The target is an FHA domain-containing protein from Phycisphaerae, possibly just one domain of it, with this sequence: MSYWLVMKTADAGERPFPISKERTVIGRGPRSDLRIAMPTVAQRHCELILRKDELQLTDLGSDEGTLRNGHRVEHAKLGHSDQLTVGPITFEVRVTRESPGALPELKTGRKASPDPTP

The starting design is a 64-residue minibinder: SEELAFRFLVYQGREMGFRLSRRDKRRIRRYVRRYNRRNGVDLLLNIVGLSERESRRLIRRILQ

Computed backbone of the complex, before any changes:
Amino acid sequence: MSYWLVMKTADAGERPFPISKERTVIGRGPRSDLRIAMPTVAQRHCELILRKDELQLTDLGSDEGTLRNGHRVEHAKLGHSDQLTVGPITFEVRVTRESPGALPELKTGRKASPDPTP
Amino acid sequence: SEELAFRFLVYQGREMGFRLSRRDKRRIRRYVRRYNRRNGVDLLLNIVGLSERESRRLIRRILQ
């Protein structure tokens, strides 16, 4: 099984973040595996543990909390279509069969340079 | 959204020591709006996950 956090915005595109490590730390700090640099996100906000085809979410003592499907949790299992909210960012969990290329092409924001053109 | 991408960039800039004037904030907001219109995607998708170095480089380009 392959696990993804898919970030969505209100109206314009999606971006997948693969969960390929046993432990993924989400936080504001520079050593986070997924960095969300906002004041409402703790330095190390929450973590994901991938074990035996099970994705477990644990809040790491954040002030604002970690939300699963809109509800604050300290620890929870995450499955396909669950929503994870950290600060102002909401991800959808997606689970695909064990294959590196199994996730369909998503409209991503990586195609365009963030730099303005002259 | 434009507003969230704007807040991301302003916060990151302050954390990295930029002194963001009112004019600097207007430039950031304009950059976000133009990016989103031109590319049809939310700039936020490209700024979440950036390292501090990458964020610093982006902000310097916006404000130069």

The site takes in the target's strand residues M7, E14, R15, F17, L34, R35, I36 and I89, along with neighbouring loops that include R28, P30 and A37 to P39. The target's proline-rich tail, around P114 to P118, also lies against the binder. Every structure and outcome here comes from a computer prediction, and none has been checked by experiment. Each mutant is compared with the parent, the best design up to that point.

## Position 51

The binder's S51 sits in a loop and only grazes the target's R35. What does the longer, greasier side chain of S51→M do here?

The mutant ranks worse. M51 finds no lasting contact with the target, so the edit probably trades a small polar residue suited to a loop for bulk that has no partner.

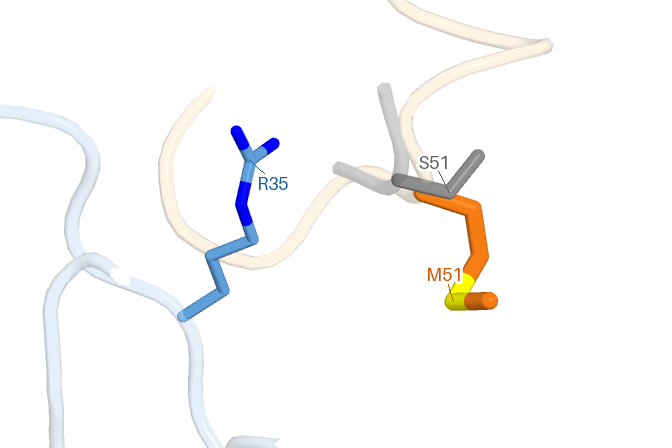
S51→M beside the target's R35, with the old side chain in gray, the new one in orange and target residues in blue. Here and below, any dashes link polar atoms that lie close in one sampled model; the discussion ignores those that don't recur across predictions.

## Position 12

In helix 1, the binder's Q12 rests against the target's A37. How does Q12→K fare?

It is strongly disfavored by the calculation, and the binder no longer settles into a reliable pose. With the target's R35 nearby, a positive charge may be a poor substitute for glutamine's neutral amide.

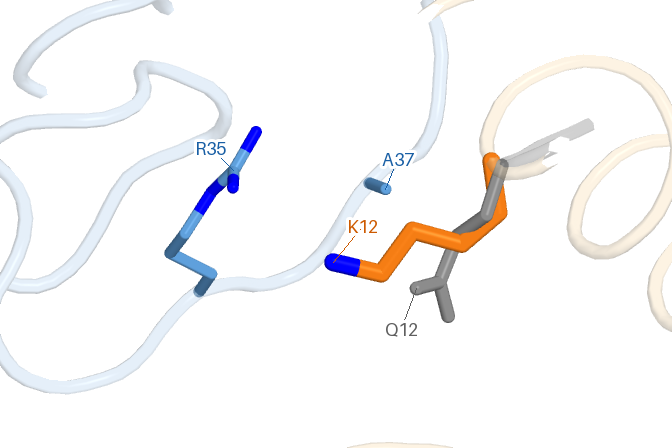
Q12→K with the target's R35 and A37.

## Position 45

L45, in binder helix 3, lies against the target's M7, T9, G13, E14 and R15, and its backbone hydrogen-bonds to R15. What happens with the aromatic ring of L45→F?

Predicted affinity is about the same. F45 keeps those contacts and also reaches the target's K8 and A12, but hydrogen bonds from binder Y31 to target D115 and from binder V48 to target R15 disappear. The gains and losses may cancel.

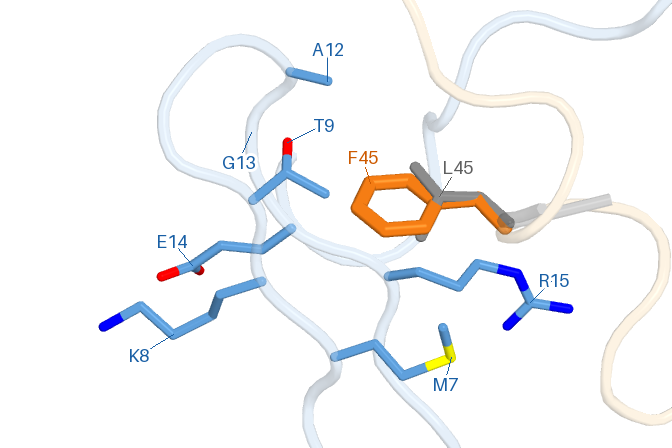
L45→F among the target's M7, K8, T9 and A12 to R15.

## Position 49

The binder's loop residue G49 makes a backbone-to-backbone hydrogen bond with the target's R35. What comes of adding a side chain through G49→Y?

The mutant scores far below the parent, and the prediction cannot place it with confidence. Glycine probably lets this loop approach the target's strand more closely than a bulky ring allows.

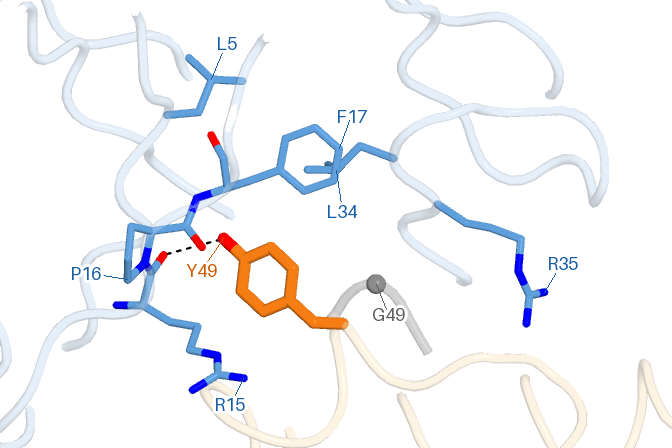
G49→Y near the target's R15, F17, L34 and R35.

## Position 42

D42, in the binder loop before helix 3, touches the target's T9 and forms a backbone hydrogen bond with its A12. Leucine is similar in shape but nonpolar, so how does D42→L compare?

Predicted affinity is much lower, and no dependable pose emerges. Aspartate often caps the start of a helix, so it may hold this stretch of backbone in position in a way leucine cannot.

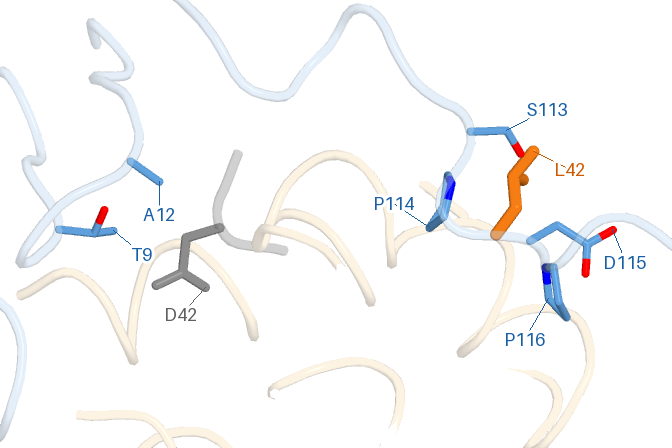
D42→L laid onto the parent's pose, with the target's T9, A12 and S113 to P116.

## Position 46

The binder's N46, in helix 3, hydrogen-bonds to the backbone of the target's G109. What is the effect of N46→E?

The mutant comes out ahead in the prediction and becomes the parent. E46 merely brushes the target's R15, K111 and A112. Meanwhile, binder Y31 leaves target P116, and binder R61 loses its salt bridge to target D115. These contacts do not explain the gain.

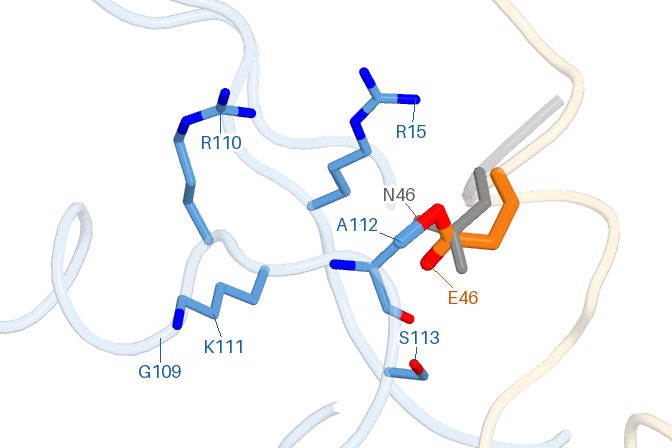
N46→E with the target's R15 and G109 to S113.

## Position 8

F8, in binder helix 1, presses on the target's I36, A37 and M38. Does the slimmer side chain of F8→M help or hurt?

Predicted affinity is higher, and the edit is carried forward alongside E46. M8 contacts only the target's M38, so a wider reach cannot be the reason. A flexible nonpolar chain may simply fit this surface more easily than a rigid ring.

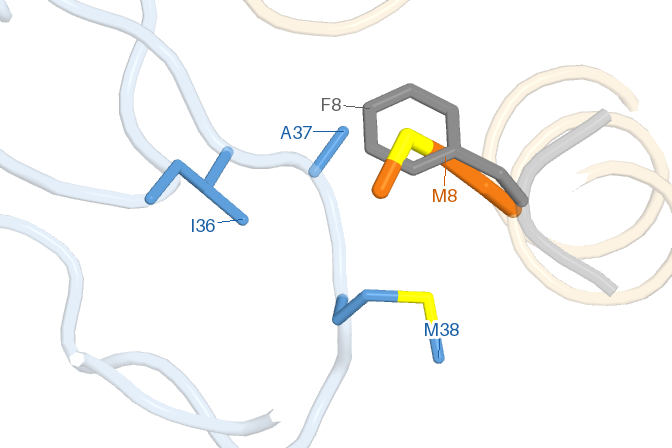
F8→M against the target's I36, A37 and M38.

## Position 12 again

In the current parent, the binder's Q12 hydrogen-bonds to the target's R35 as well as touching its A37. What follows from trimming it with Q12→A?

The mutant ranks far worse, with no trustworthy pose. Alanine brings no charge, so repulsion cannot account for both edits here. More likely the site needs the glutamine amide, which can accept a hydrogen bond from arginine as neither replacement side chain can.

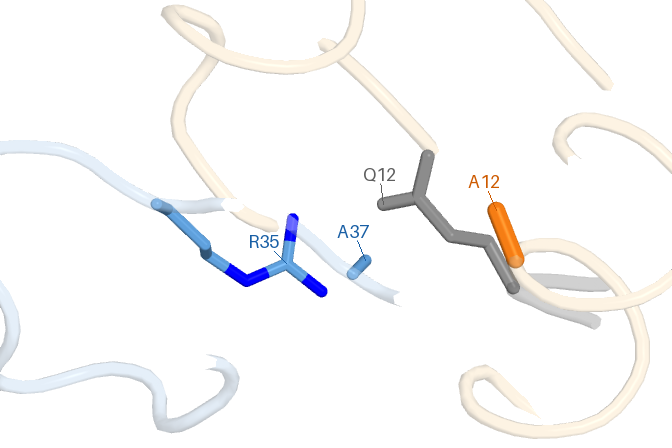
Q12→A laid onto the parent's pose, with the target's R35 and A37.

## Position 31

Y31, in binder helix 2, touched the target's tail at the start but has no stable contact in this parent. Where does Y31→K land?

It is roughly level with the parent in the prediction and is not kept. K31 leans on the target's P118, but the tail is probably too mobile for that contact to count for much.

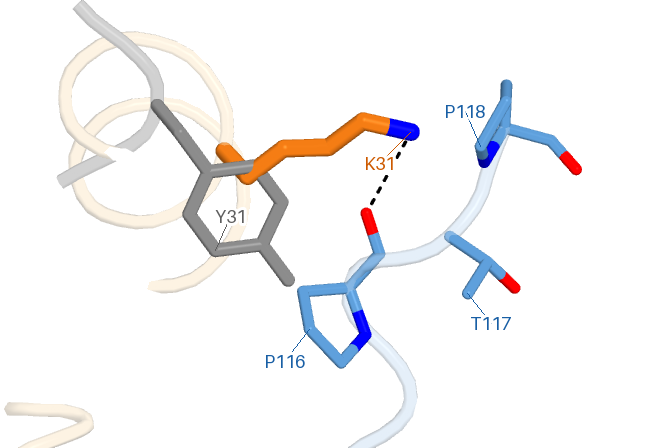
Y31→K near the target's P116, T117 and P118.

## Position 35

The binder's Y35, one turn further along helix 2, also lacks a steady target partner in this parent. Does Y35→L make a difference?

The calculation disfavors it. L35 has no steady partner either, and binder D42 actually gains a hydrogen bond to target T9. The contacts leave the drop unexplained, though the tyrosine may help support the binder's own fold.

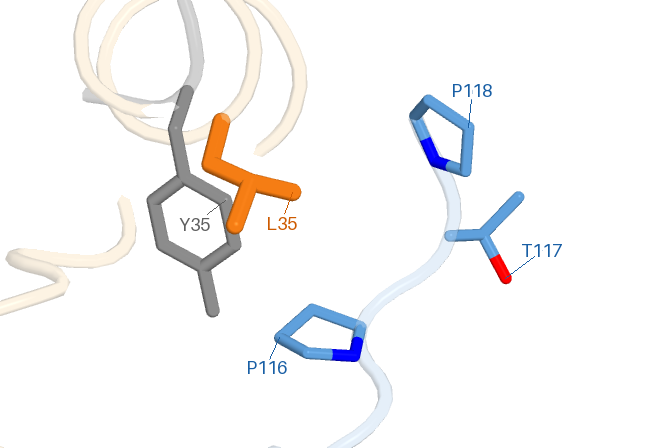
Y35→L near the target's P116, T117 and P118.

## Position 52

E52, in binder helix 4, lies along the target's P30 and R35. What if E52→D keeps the charge on a shorter side chain?

The mutant scores below the parent. D52 forms a salt bridge with the target's R35, and binder M8 picks up target A37. However, the contact with target P30 goes, as does the hydrogen bond from binder Q12 to that same arginine. The new salt bridge seems to come at the expense of a better arrangement.

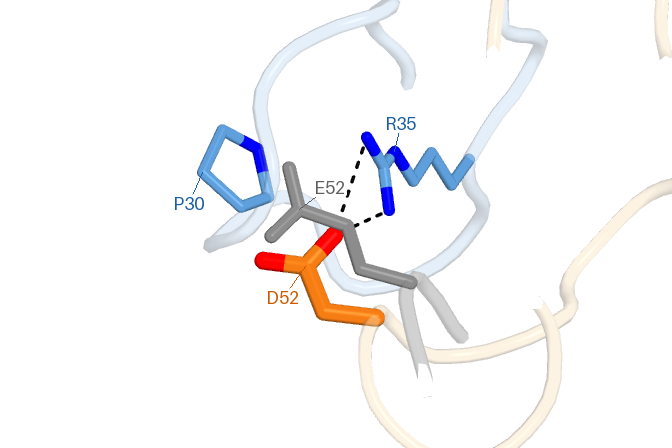
E52→D with the target's P30 and R35.

## Position 7

The binder's R7, in helix 1, rests on the target's M38. How does the prediction respond to the shorter, neutral R7→Q?

The ranking hardly moves, and the parent stays. Q7 only skims the target's M38, which suggests that neither the arginine's charge nor its reach contributes much.

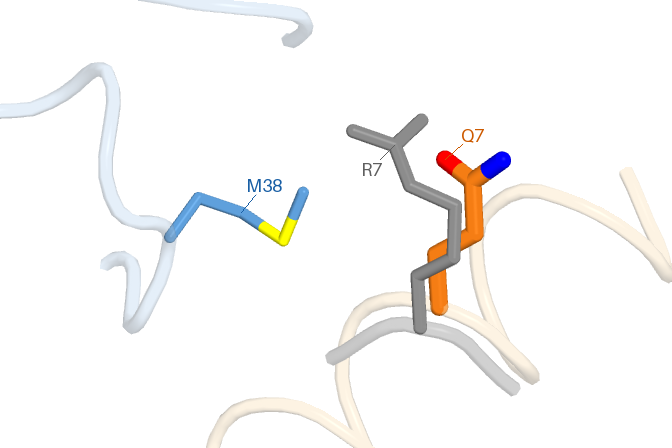
R7→Q beside the target's M38.

## Position 49 again

The binder's G49 still pairs with the backbone of the target's R35. How does G49→Y do in a parent that now carries M8 and E46?

Once more it falls far behind in the prediction. This time there is a pose, with Y49 against the target's R15 and F17. Binder V48 takes over the backbone bond to target R35 and meets L34, but gives up target R15 and I89. Binder M8 gains target I36, while binder Q12 loses its hydrogen bond. The ring appears to push the loop out of register, which its new contacts cannot repay.

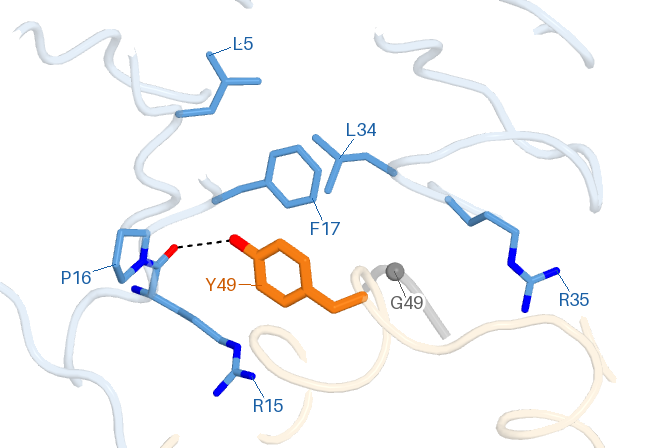
G49→Y with the target's R15, F17, L34 and R35.

## Position 45 again

The binder's L45 still covers the target's M7, T9 and G13 to R15. What does the unbranched side chain of L45→M bring?

Predicted affinity is lower. M45 keeps the old contacts and adds the target's K8, and binder M8 reaches target A37. Hydrogen bonds from binder Q12 to target R35 and from binder V48 to target R15 are lost. Phenylalanine also cost the V48 bond without a penalty, so the difference may be that leucine and phenylalanine offer firmer shapes than methionine.

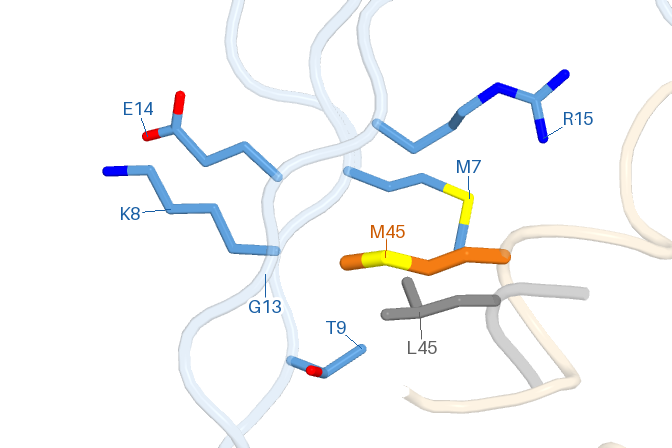
L45→M among the target's M7, K8, T9 and G13 to R15.

## Position 48

The binder's loop residue V48 nestles against the target's M7, F17 and I89, with a backbone hydrogen bond to its R15. How much does V48→A change things?

The mutant ranks much worse. A48 touches only the target's M7, binder L44 comes away from target I89, and binder Q12 loses its bond to target R35. Valine probably fills a hydrophobic hollow and thereby steadies the surrounding interface.

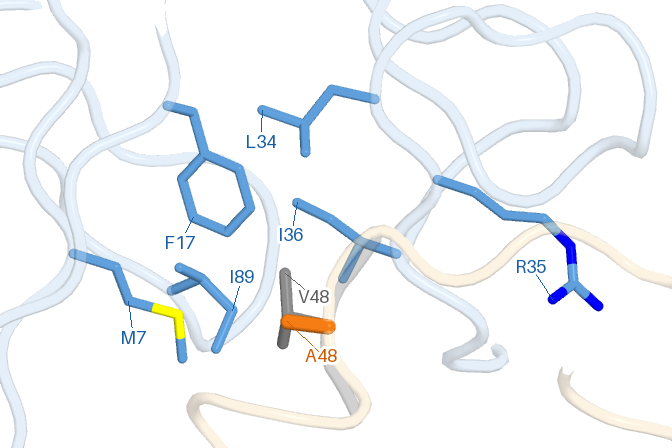
V48→A with the target's M7, F17, L34 to I36 and I89.

## Position 46 again

The binder's E46 makes only glancing contact with the target's R15, A112 and P114. What does reversing its charge with E46→K do?

Predicted affinity is essentially unchanged, so E46 stays. K46 likewise just brushes the target's R15 and P114. Since opposite charges do equally well, the earlier gain is unlikely to reflect electrostatic attraction. Both residues suit a helix better than asparagine does, which may be what matters.

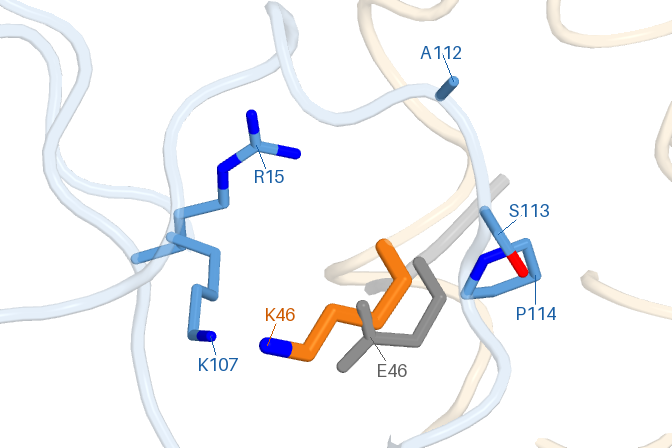
E46→K near the target's R15, K107 and A112 to P114.

## Position 11

Y11, in binder helix 1, spans the target's R28, A37, M38 and P39. What results from replacing its ring through Y11→L?

The calculation heavily disfavors the edit. L11 keeps the target's A37 to P39 but misses R28, and binder V48 slips off target I89. A new salt bridge from binder E15 to target R28 and a contact from binder M8 to target A37 do not compensate. A broad aromatic face likely suits the arginine and proline here better than leucine does.

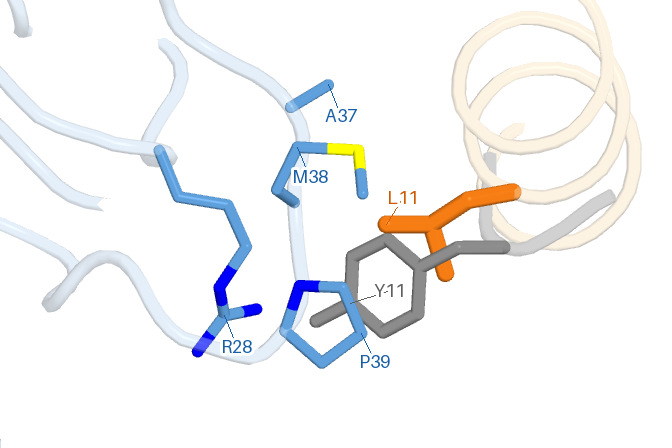
Y11→L with the target's R28, A37, M38 and P39.

## Position 41

The binder's loop residue V41 is in only faint contact with the target's A12. What happens when V41→R puts a long, charged side chain there?

The mutant scores above the parent and replaces it. R41 hydrogen-bonds to the backbone of the target's E14. Arginine's length and hydrogen-bond donors probably let it use a polar strand edge that valine's side chain cannot.

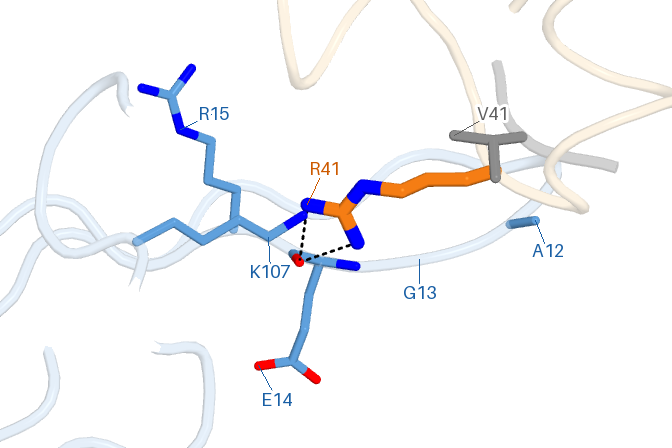
V41→R near the target's A12 to R15 and K107.

## Position 55

S55, in binder helix 4, lightly touches the target's R35. How does S55→M turn out?

The prediction puts it about even with the parent, and it is not adopted. M55 makes no persistent target contact, although binder M8 gains target A37. The position seems too peripheral for extra bulk to matter.

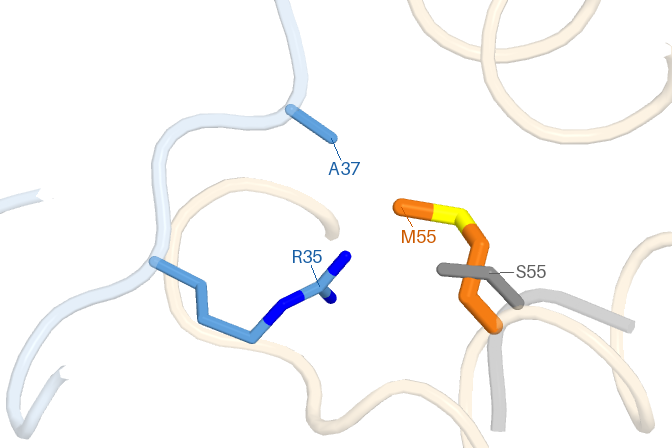
S55→M near the target's R35 and A37.

## The resulting design

The best design carries F8→M + V41→R + N46→E. It ranks far better than the start and has a confidently predicted interface. Its sequence is: SEELAFRMLVYQGREMGFRLSRRDKRRIRRYVRRYNRRNGRDLLLEIVGLSERESRRLIRRILQ

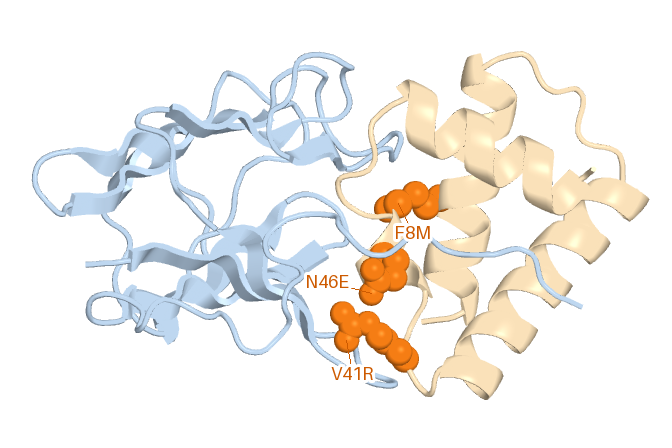
The whole final complex, with the target in pale blue, the binder in pale orange and the side chains that differ from the start as orange spheres.

## What this target wants

The predictions favor a binder whose residues 41 to 50 lie closely along the target's strands. That stretch needs aspartate at 42, leucine or phenylalanine at 45, and valine at 48 to fill the hollow formed by the target's M7, F17 and I89. Glycine at 49 lets the backbone pair with target R35, and arginine at 41 adds a hydrogen bond to the backbone of target E14. At 46, glutamate is favored over asparagine, and lysine does about as well.

On binder helix 1, the predictions favor an aromatic Y11 across the target's R28 and P39, the amide of Q12 next to its R35, and a flexible M8 on its M38. Elsewhere in the binder, glutamate is preferred to aspartate at 52, tyrosine to leucine at 35, and serine to methionine at 51. Positions 7, 31 and 55 tolerate the edits tried.

The calculation argues most strongly against adding bulk at binder position 49, shrinking 48 or 11, making 42 nonpolar, or replacing the glutamine at 12. An extra contact or salt bridge is little reason to expect tighter binding if it disturbs these anchors.